# Editing a minibinder against PstB

The target was the phosphate import ATP-binding protein PstB from Bacteroidota.

Target sequence: MEVRRMAGMVFQHPNPFPTMSIYDNVLAGYKLNGIKLNKEKKDEIVQNSLQSVTLWNEVKDSMNKRGSFLSGGQQQRLCIARALALKPEVLLMDEPTSALDSISTNKIEELLLELRKHYTMLVVTHNMSQAARISDNSMFMYLGELVEHDNTKQMFTKPKNRRTEEYLTGVFG

Starting minibinder: MSRYFAELLVFLRKKRSDPPSRWVTRPIEAAKKDPEAQEALKEEAEKNGRSPALVLAAYILKNLR

A model of the two together, with the target as the first chain:
């Protein structure tokens, strides 16, 4: 039970497993944990996971191809689908859009806003505008120290710490 | 100094009827009240070349039980 509560991880650079197909990438967590599934259950998990990241219709006819076939934005959605397939309690994302172009970034942000209806996510980012758009609680860290934690709207409109205010207004130093 | 001068660790959570309980607020408040733990997490991040925010996030998740 405790294993199922671990965080699914999404990294800055999309990292689909290069020797696995799209189908197998989604199921990789089950395989790596030694969880055996019949074909019907595998198909169900893959479809549901890819649908949850709006990738199913884009790849349903190419499931046998490797994830490297996909664009960077599609690869990141594949990585999110892989993380969700294990039904984690929480997703931890490390700069999930920083390596993506602006169009892909917008699509991932929209996806995160939809996913938050069903999942809890922790996102590390240095992008203030993104944090303000997608989150409900923010923690500002400076030089490795936790400076302030508040409701995102409150922190961005009425920060309590001077360092937070300087960061949000673009004043550092 | 690290390239991680200023970072945000942000939560996106589903709406809950439950009070904001131990799964989010308790680990955060515990970390805020324990500067020795924060320093240990900062040192861990530096040793491994990792973002301090990411190390704190992992700590929070470990304590979400």
């Amino acid at each position: 039970m405790e294993v199922r509560r671990m965080a699914g991880m999404v990294f800055q650079h999309p990292n689909p497993f290069p020797t696995m197909s799209i189908y197998d990438n989604v199921l990789a967590g089950y395989k790596l944990n030694g969880i055996k599934l019949n074909k019907e259950k595998k198909d169900e998990i893959v479809q549901n996971s890819l649908q949850s990241v709006t990738l199913w219709n884009e790849v349903k006819d190419s499931m046998n191809k490797r994830g490297s076939f996909l664009s960077g934005g599609q690869q990141q959605r594949l990585c999110i689908a892989r993380a969700l397939a294990l039904k984690p309690e929480v997703l931890l994302m490390d700069e999930p859009t920083s390596a993506l172009d602006s169009i892909s970034t917008n699509k991932i942000e929209e996806l995160l806003l939809e996913l938050r209806k069903h999942y809890t996510m922790l996102v590390v980012t240095h992008n203030m505008s993104q944090a303000a758009r997608i989150s409900d609680n923010s923690m500002f860290m400076y030089l490795g120290e936790l400076v302030e934690h508040d409701n995102t709207k409150q922190m961005f409109t009425k920060p309590k710490n001077r360092r937070t205010e300087e960061y949000l207004t673009g004043v550092f130093g | 100094m690290s390239r991680y001068f200023a970072e945000l660790l942000v939560f996106l959570r589903k709406k809950r009827s439950d009070p904001p309980s131990r799964w989010v607020t308790r680990p955060i408040e515990a970390a805020k009240k324990d500067p020795e733990a924060q320093e240990a997490l900062k040192e861990e991040a530096e040793k491994n070349g990792r973002s301090p925010a990411l190390v704190l996030a992992a700590y929070i998740l470990k304590n979400l039980r």

All structures and binding changes described here were predicted by computation, not observed in experiments.

## Phe11 to Tyr

Against the starting design, the Phe11 to Tyr candidate won on predicted affinity and became the current lead. The ring, on the binder's strand, still lay against target Leu122 and Asn137 but left Met139, and the backbone hydrogen bonds to target Asp136 and Asn137 held. Nearby, binder Arg13 gained a backbone hydrogen bond to target Arg116, and binder Arg16 a salt bridge with target Asp136. The hydroxyl had no evident partner, so the benefit may have been indirect.

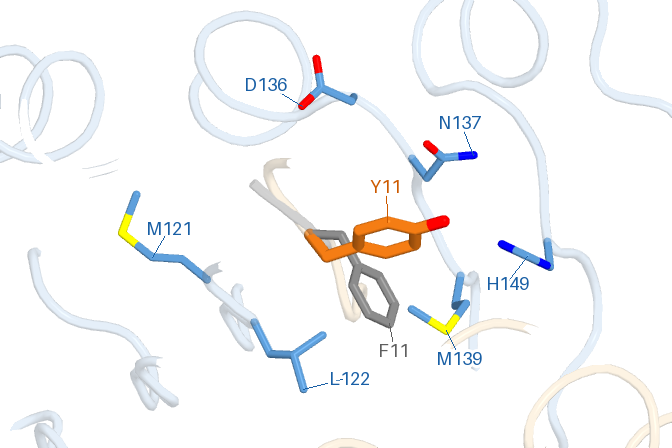
Phe11 to Tyr, with the old side chain gray, the new one orange and target residues, including Leu122, Asn137 and Met139, blue. In every panel, a dashed line is a polar contact in that particular model; some don't hold up in repeat predictions, and the text doesn't count them.

## Tyr11 to Lys

Predicted binding of the Tyr11 to Lys candidate was far weaker than that of the current lead. No reliable pose emerged. A flexible, charged chain was probably a poor substitute for the flat ring against target Leu122 and Asn137.

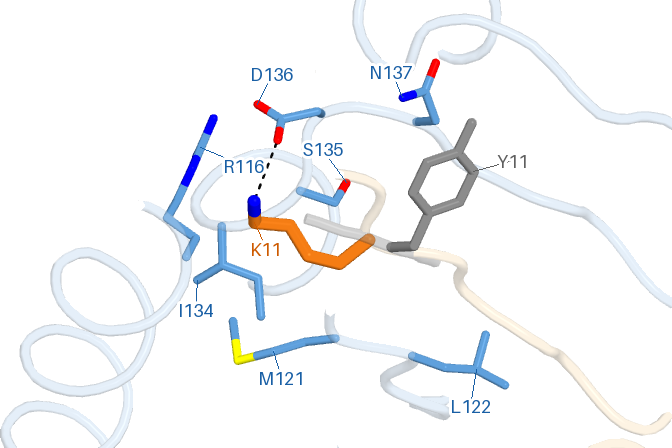
Tyr11 to Lys, with target Leu122, Asp136 and Asn137.

## Leu56 to Trp

Leu56 to Trp was flagged as probably tighter than the current lead in the model, and was carried forward. In the binder's third helix, the indole kept leucine's contacts with target Met141 and Leu146 and also reached Met139, plausibly covering this hydrophobic patch more fully. Binder Tyr11 and Lys32 also gained hydrogen bonds to target His149.

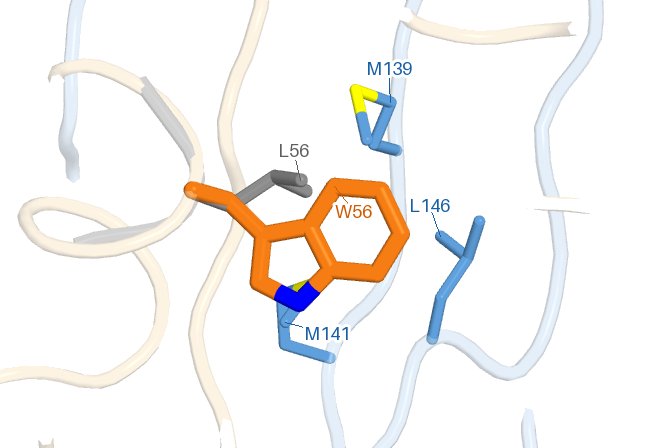
Leu56 to Trp, with target Met139, Met141 and Leu146.

## Arg13 to Lys, Pro20 to Tyr and Ala53 to Leu

For Arg13 to Lys, Pro20 to Tyr and Ala53 to Leu together, the computed verdict was strongly destabilizing for binding. The candidate could not be placed with confidence. In the lead, binder Arg13 had formed a salt bridge with target Asp136, binder Ala53 had rested on target Val124, and binder Pro20 had made no lasting contact. Crowding at position 53 or a disturbed salt bridge could have been responsible, but the edits were not separated.

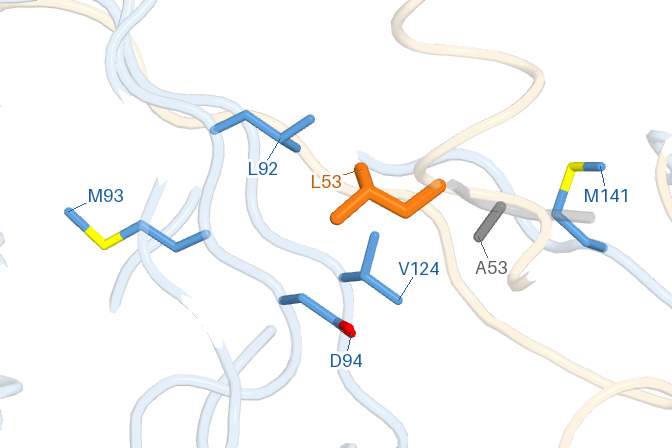
Ala53 to Leu laid onto the earlier design's pose, with target Leu92, Val124 and Met141.

## Val10 to Leu

The binder bearing Val10 to Leu underperformed the current lead in predicted binding. This strand residue kept its backbone hydrogen bond to target Val123 and reached Thr125, Ala131 and Ile134, but left Ser138. Binder Tyr11 and Lys32 lost their hydrogen bonds to target His149. The longer side chain may have nudged the binder out of a fit that suited compact, strand-favoring valine.

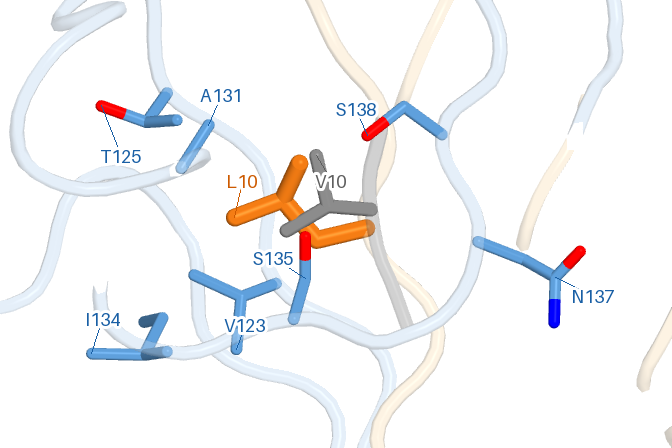
Val10 to Leu, with target Val123, Ala131, Ile134 and Ser138.

## Glu7 to Arg

Per the model, Glu7 to Arg probably lowered affinity by a large margin. The arginine kept the strand's backbone bond to target Met141 and contact with His126, and even added a salt bridge with target Glu95. Elsewhere, binder Phe5 left target Tyr142 and binder Lys32 left target His149. Those losses may have contributed, though the local contacts did not explain so large a drop.

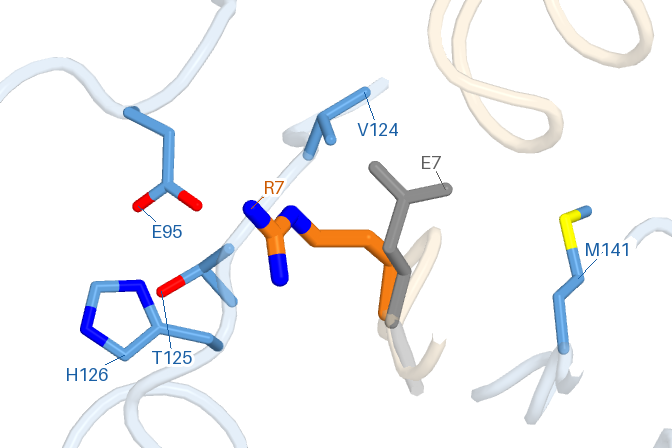
Glu7 to Arg, with target Glu95, His126 and Met141.

## Phe5 to Pro

Against the current lead, the Phe5 to Pro candidate roughly tied on predicted affinity and was not adopted. This loop position lost its contact with target Tyr142 but kept its backbone hydrogen bond to target Leu143, suggesting that the ring was dispensable.

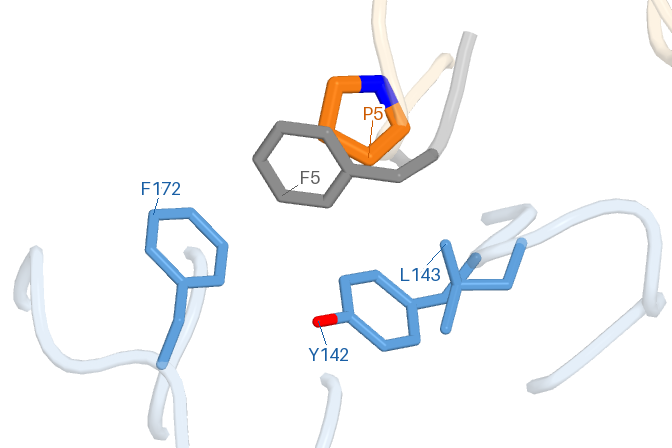
Phe5 to Pro, with target Tyr142, Leu143 and Phe172.

## Glu7 to Ala

With Glu7 to Ala, modelled binding was far weaker than that of the current lead, and no trustworthy pose was found. Glutamate had touched target His126 while its backbone paired with target Met141. Since both alanine and arginine fared badly, its shape or negative charge probably mattered more than those modest contacts implied.

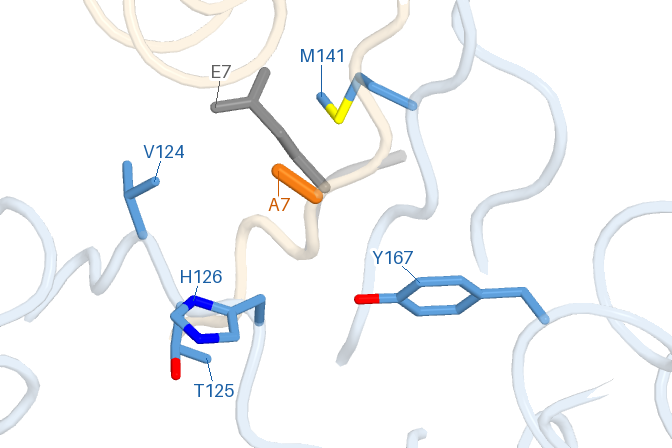
Glu7 to Ala, with target His126 and Met141.

## Lys32 to Ile, Leu54 to Phe and Arg65 to Phe

The candidate combining Lys32 to Ile, Leu54 to Phe and Arg65 to Phe was predicted to be much looser than the current lead. Binder Ile32 still touched target Leu146 and His149 but could not supply lysine's hydrogen bond to the histidine. Binder Phe54 exchanged target Val124 for Met9 and Leu92, and the binder's terminal Phe65 found target Arg5. The added packing evidently did not compensate, although no single edit could be blamed.

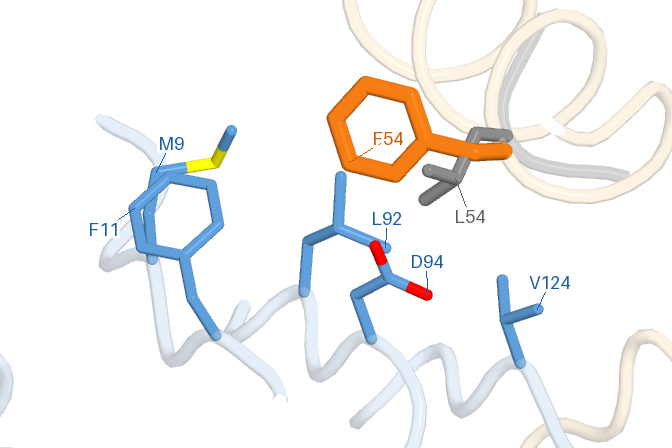
Leu54 to Phe, with target Met9, Leu92, Asp94 and Val124.

## Ala6 to Gln, Val10 to Asn and Trp23 to Arg

The computed verdict on Ala6 to Gln, Val10 to Asn and Trp23 to Arg was a large destabilization of binding. Binder Gln6 left target Phe140 and Phe172 for Tyr142. Binder Asn10 replaced packing against target Val123 and Ser138 with hydrogen bonds, and binder Arg23 traded packing against target Glu89 and Val90 for a salt bridge with Glu89. Collectively, the new polar bonds may not have repaid the cost of stripping water from these side chains.

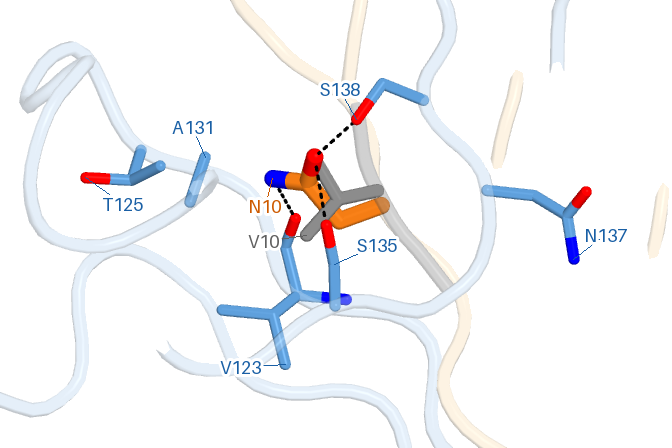
Val10 to Asn, with target Val123, Ser135 and Ser138.

## Ile28 to Leu

The binder bearing Ile28 to Leu was predicted to underperform the current lead. Both isomers, in the binder's first helix, touched target Met139 and His149, but with leucine, binder Lys32 lost its hold on that histidine. The altered branching may have unsettled this neighbor one helical turn away.

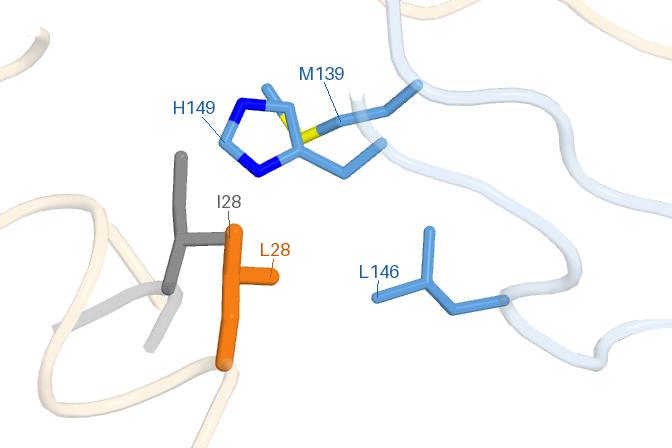
Ile28 to Leu, with target Met139, Leu146 and His149.

## Lys42 to Tyr

According to the model, Lys42 to Tyr probably cut affinity sharply, and the pose became uncertain. From the binder's second helix, lysine had lain against target Gly144 and formed a salt bridge with target Glu145. A bulky, rigid ring may have fitted poorly against this target turn.

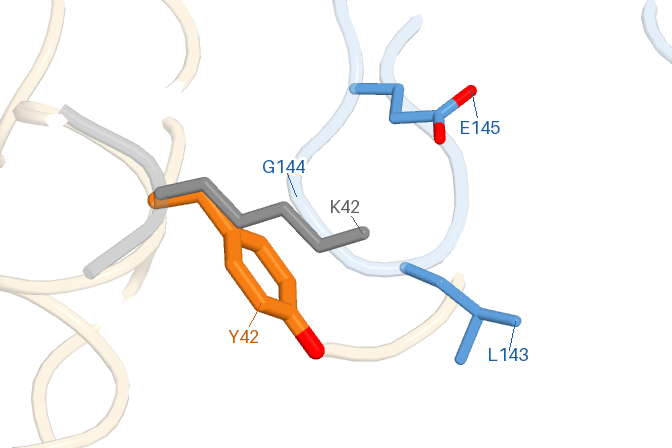
Lys42 to Tyr, with target Leu143, Gly144 and Glu145.

## Val10 to Gln

Against the current lead, the Val10 to Gln candidate lost heavily on predicted affinity. Glutamine only grazed target Met121, Ser135 and Asn137, and the backbone bond to target Val123 disappeared. Binder Leu8 and Leu12 also lost contact with target Tyr167 and Ile134, respectively. Taken with leucine and asparagine, this pointed to a site suited to a small nonpolar side chain.

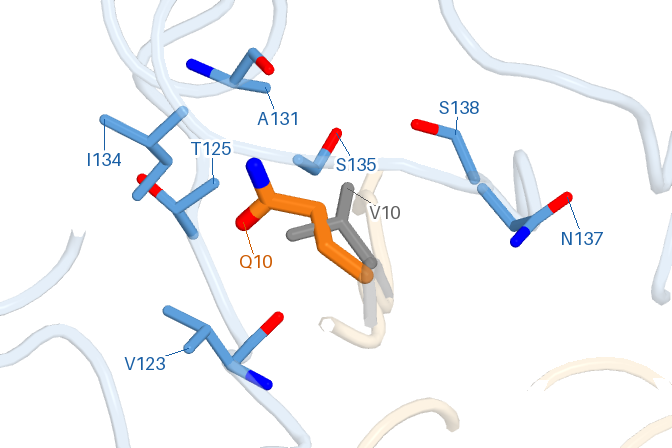
Val10 to Gln, with target Val123, Ser135 and Asn137.

## Leu8 to Phe, Leu12 to Asn and Lys42 to Arg

With Leu8 to Phe, Leu12 to Asn and Lys42 to Arg, predicted binding was stronger than that of the current lead, and all three edits were carried forward. On the binder's strand, Phe8 kept the backbone bond to target Thr125 and contacts with Met128, Phe140 and Tyr167, while extending to target His126, Ala131, Met155, Phe156 and Leu168. The ring appeared to fill this largely hydrophobic pocket better than leucine.

Binder Asn12 gave up nonpolar contacts, including target Leu112 and Ile134, but hydrogen-bonded to the backbone of target Arg116, Tyr119 and Met121, a role suited to an amide that can both donate and accept. Binder Arg42 exchanged the salt bridge with target Glu145 for a hydrogen bond to the backbone of target Leu143. The gain could not be assigned to any one edit.

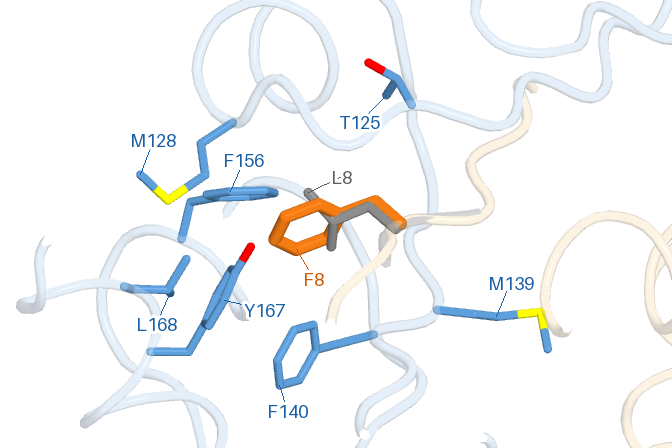
Leu8 to Phe, with target Met128, Phe140, Phe156, Tyr167 and Leu168.

## Pro20 to Thr

Pro20 to Thr came out as probably indistinguishable from the current lead in modelled binding, and was not kept. Neither residue, in the binder's first helix, made persistent contact with the target, which fitted the neutral result.

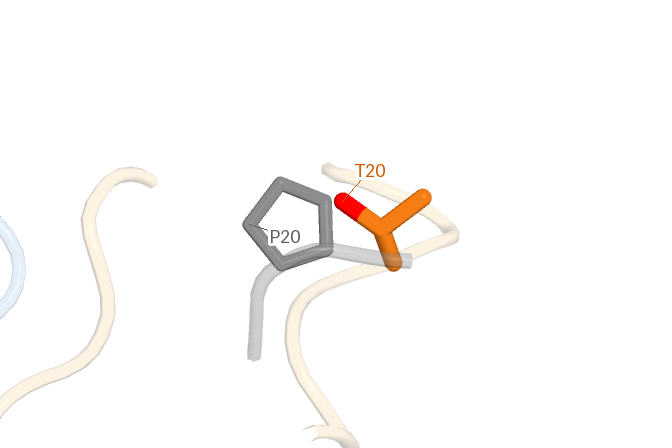
Pro20 to Thr, with no target residue near enough to be drawn.

## Lys32 to Pro

For Lys32 to Pro, the predicted effect on binding was strongly destabilizing. Proline still touched target Leu146 but lost both the packing and the hydrogen bond with target His149. Lacking a backbone amide hydrogen, it may also have distorted the binder's first helix.

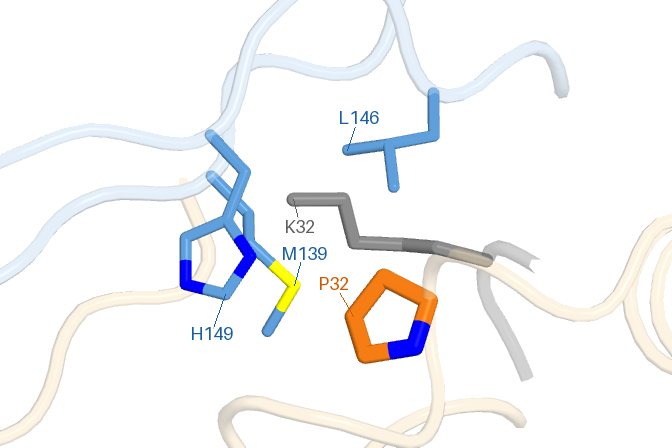
Lys32 to Pro, with target Met139, Leu146 and His149.

## Arg42 to Gln

The binder bearing Arg42 to Gln performed like the current lead in the predictions, so arginine stayed. Glutamine preserved the hydrogen bond to the backbone of target Leu143 and touched target Gly144. Positive charge thus seemed unnecessary here, and tyrosine's earlier loss more likely reflected shape.

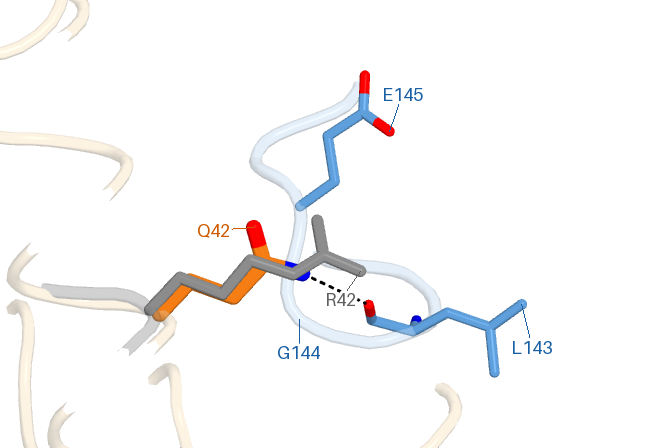
Arg42 to Gln, with target Leu143, Gly144 and Glu145.

## Tyr11 to Asn

Per the model, Tyr11 to Asn probably lowered affinity greatly. The binder shifted, and position 11 lost its contacts with target Leu122, Asp136, Asn137 and His149. Neighboring binder Asn12 also lost its bonds to target Arg116 and Tyr119. As with lysine, the result suggested that an aromatic ring anchored this end of the strand.

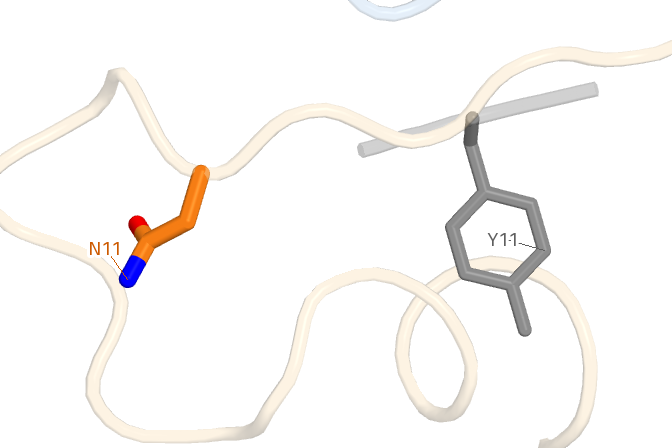
Tyr11 to Asn, with the old binder laid onto the new pose and no target residue near enough to be drawn.

## The final design and what the predictions favored

The best design carried Leu8 to Phe, Phe11 to Tyr, Leu12 to Asn, Lys42 to Arg and Leu56 to Trp. Its predicted binding was far better than the starting design's, and its interface was modelled with confidence.

Final sequence: MSRYFAEFLVYNRKKRSDPPSRWVTRPIEAAKKDPEAQEALREEAEKNGRSPALVWAAYILKNLR

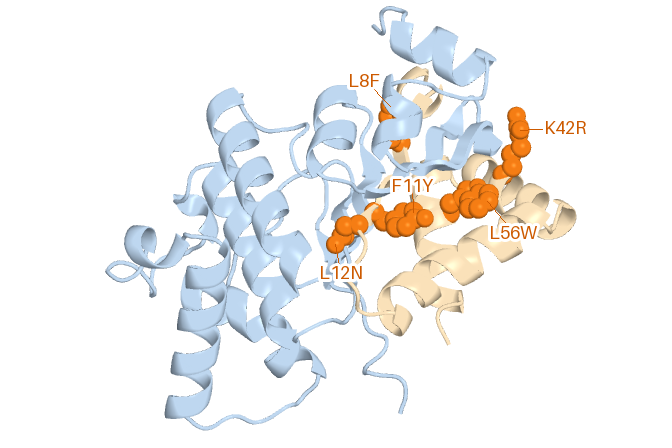
The final complex, with the target pale blue, the binder pale orange and side chains that differ from the start as orange spheres.

The predictions favored a binder strand, residues 6 to 12, hydrogen-bonded along the target's backbone. It did best with glutamate at 7, a small nonpolar valine at 10 and an aromatic ring, preferably tyrosine, at 11. Phe8 in the hydrophobic pocket and Asn12 against the target's backbone were favored as a set with Arg42.

On the binder's helices, the predictions favored Trp56 over target Met139, Met141 and Leu146, and binder Ile28 and Lys32 beside target His149. Binder position 42 accepted flexible polar side chains, while positions 5 and 20 each tolerated a substitution.

They disfavored larger or polar residues at binder position 10, removal of the ring at 11 or the glutamate at 7, proline at 32 and tyrosine at 42. A new salt bridge or extra packing was no assurance of better predicted binding, particularly when binder Lys32 lost its hydrogen bond to target His149.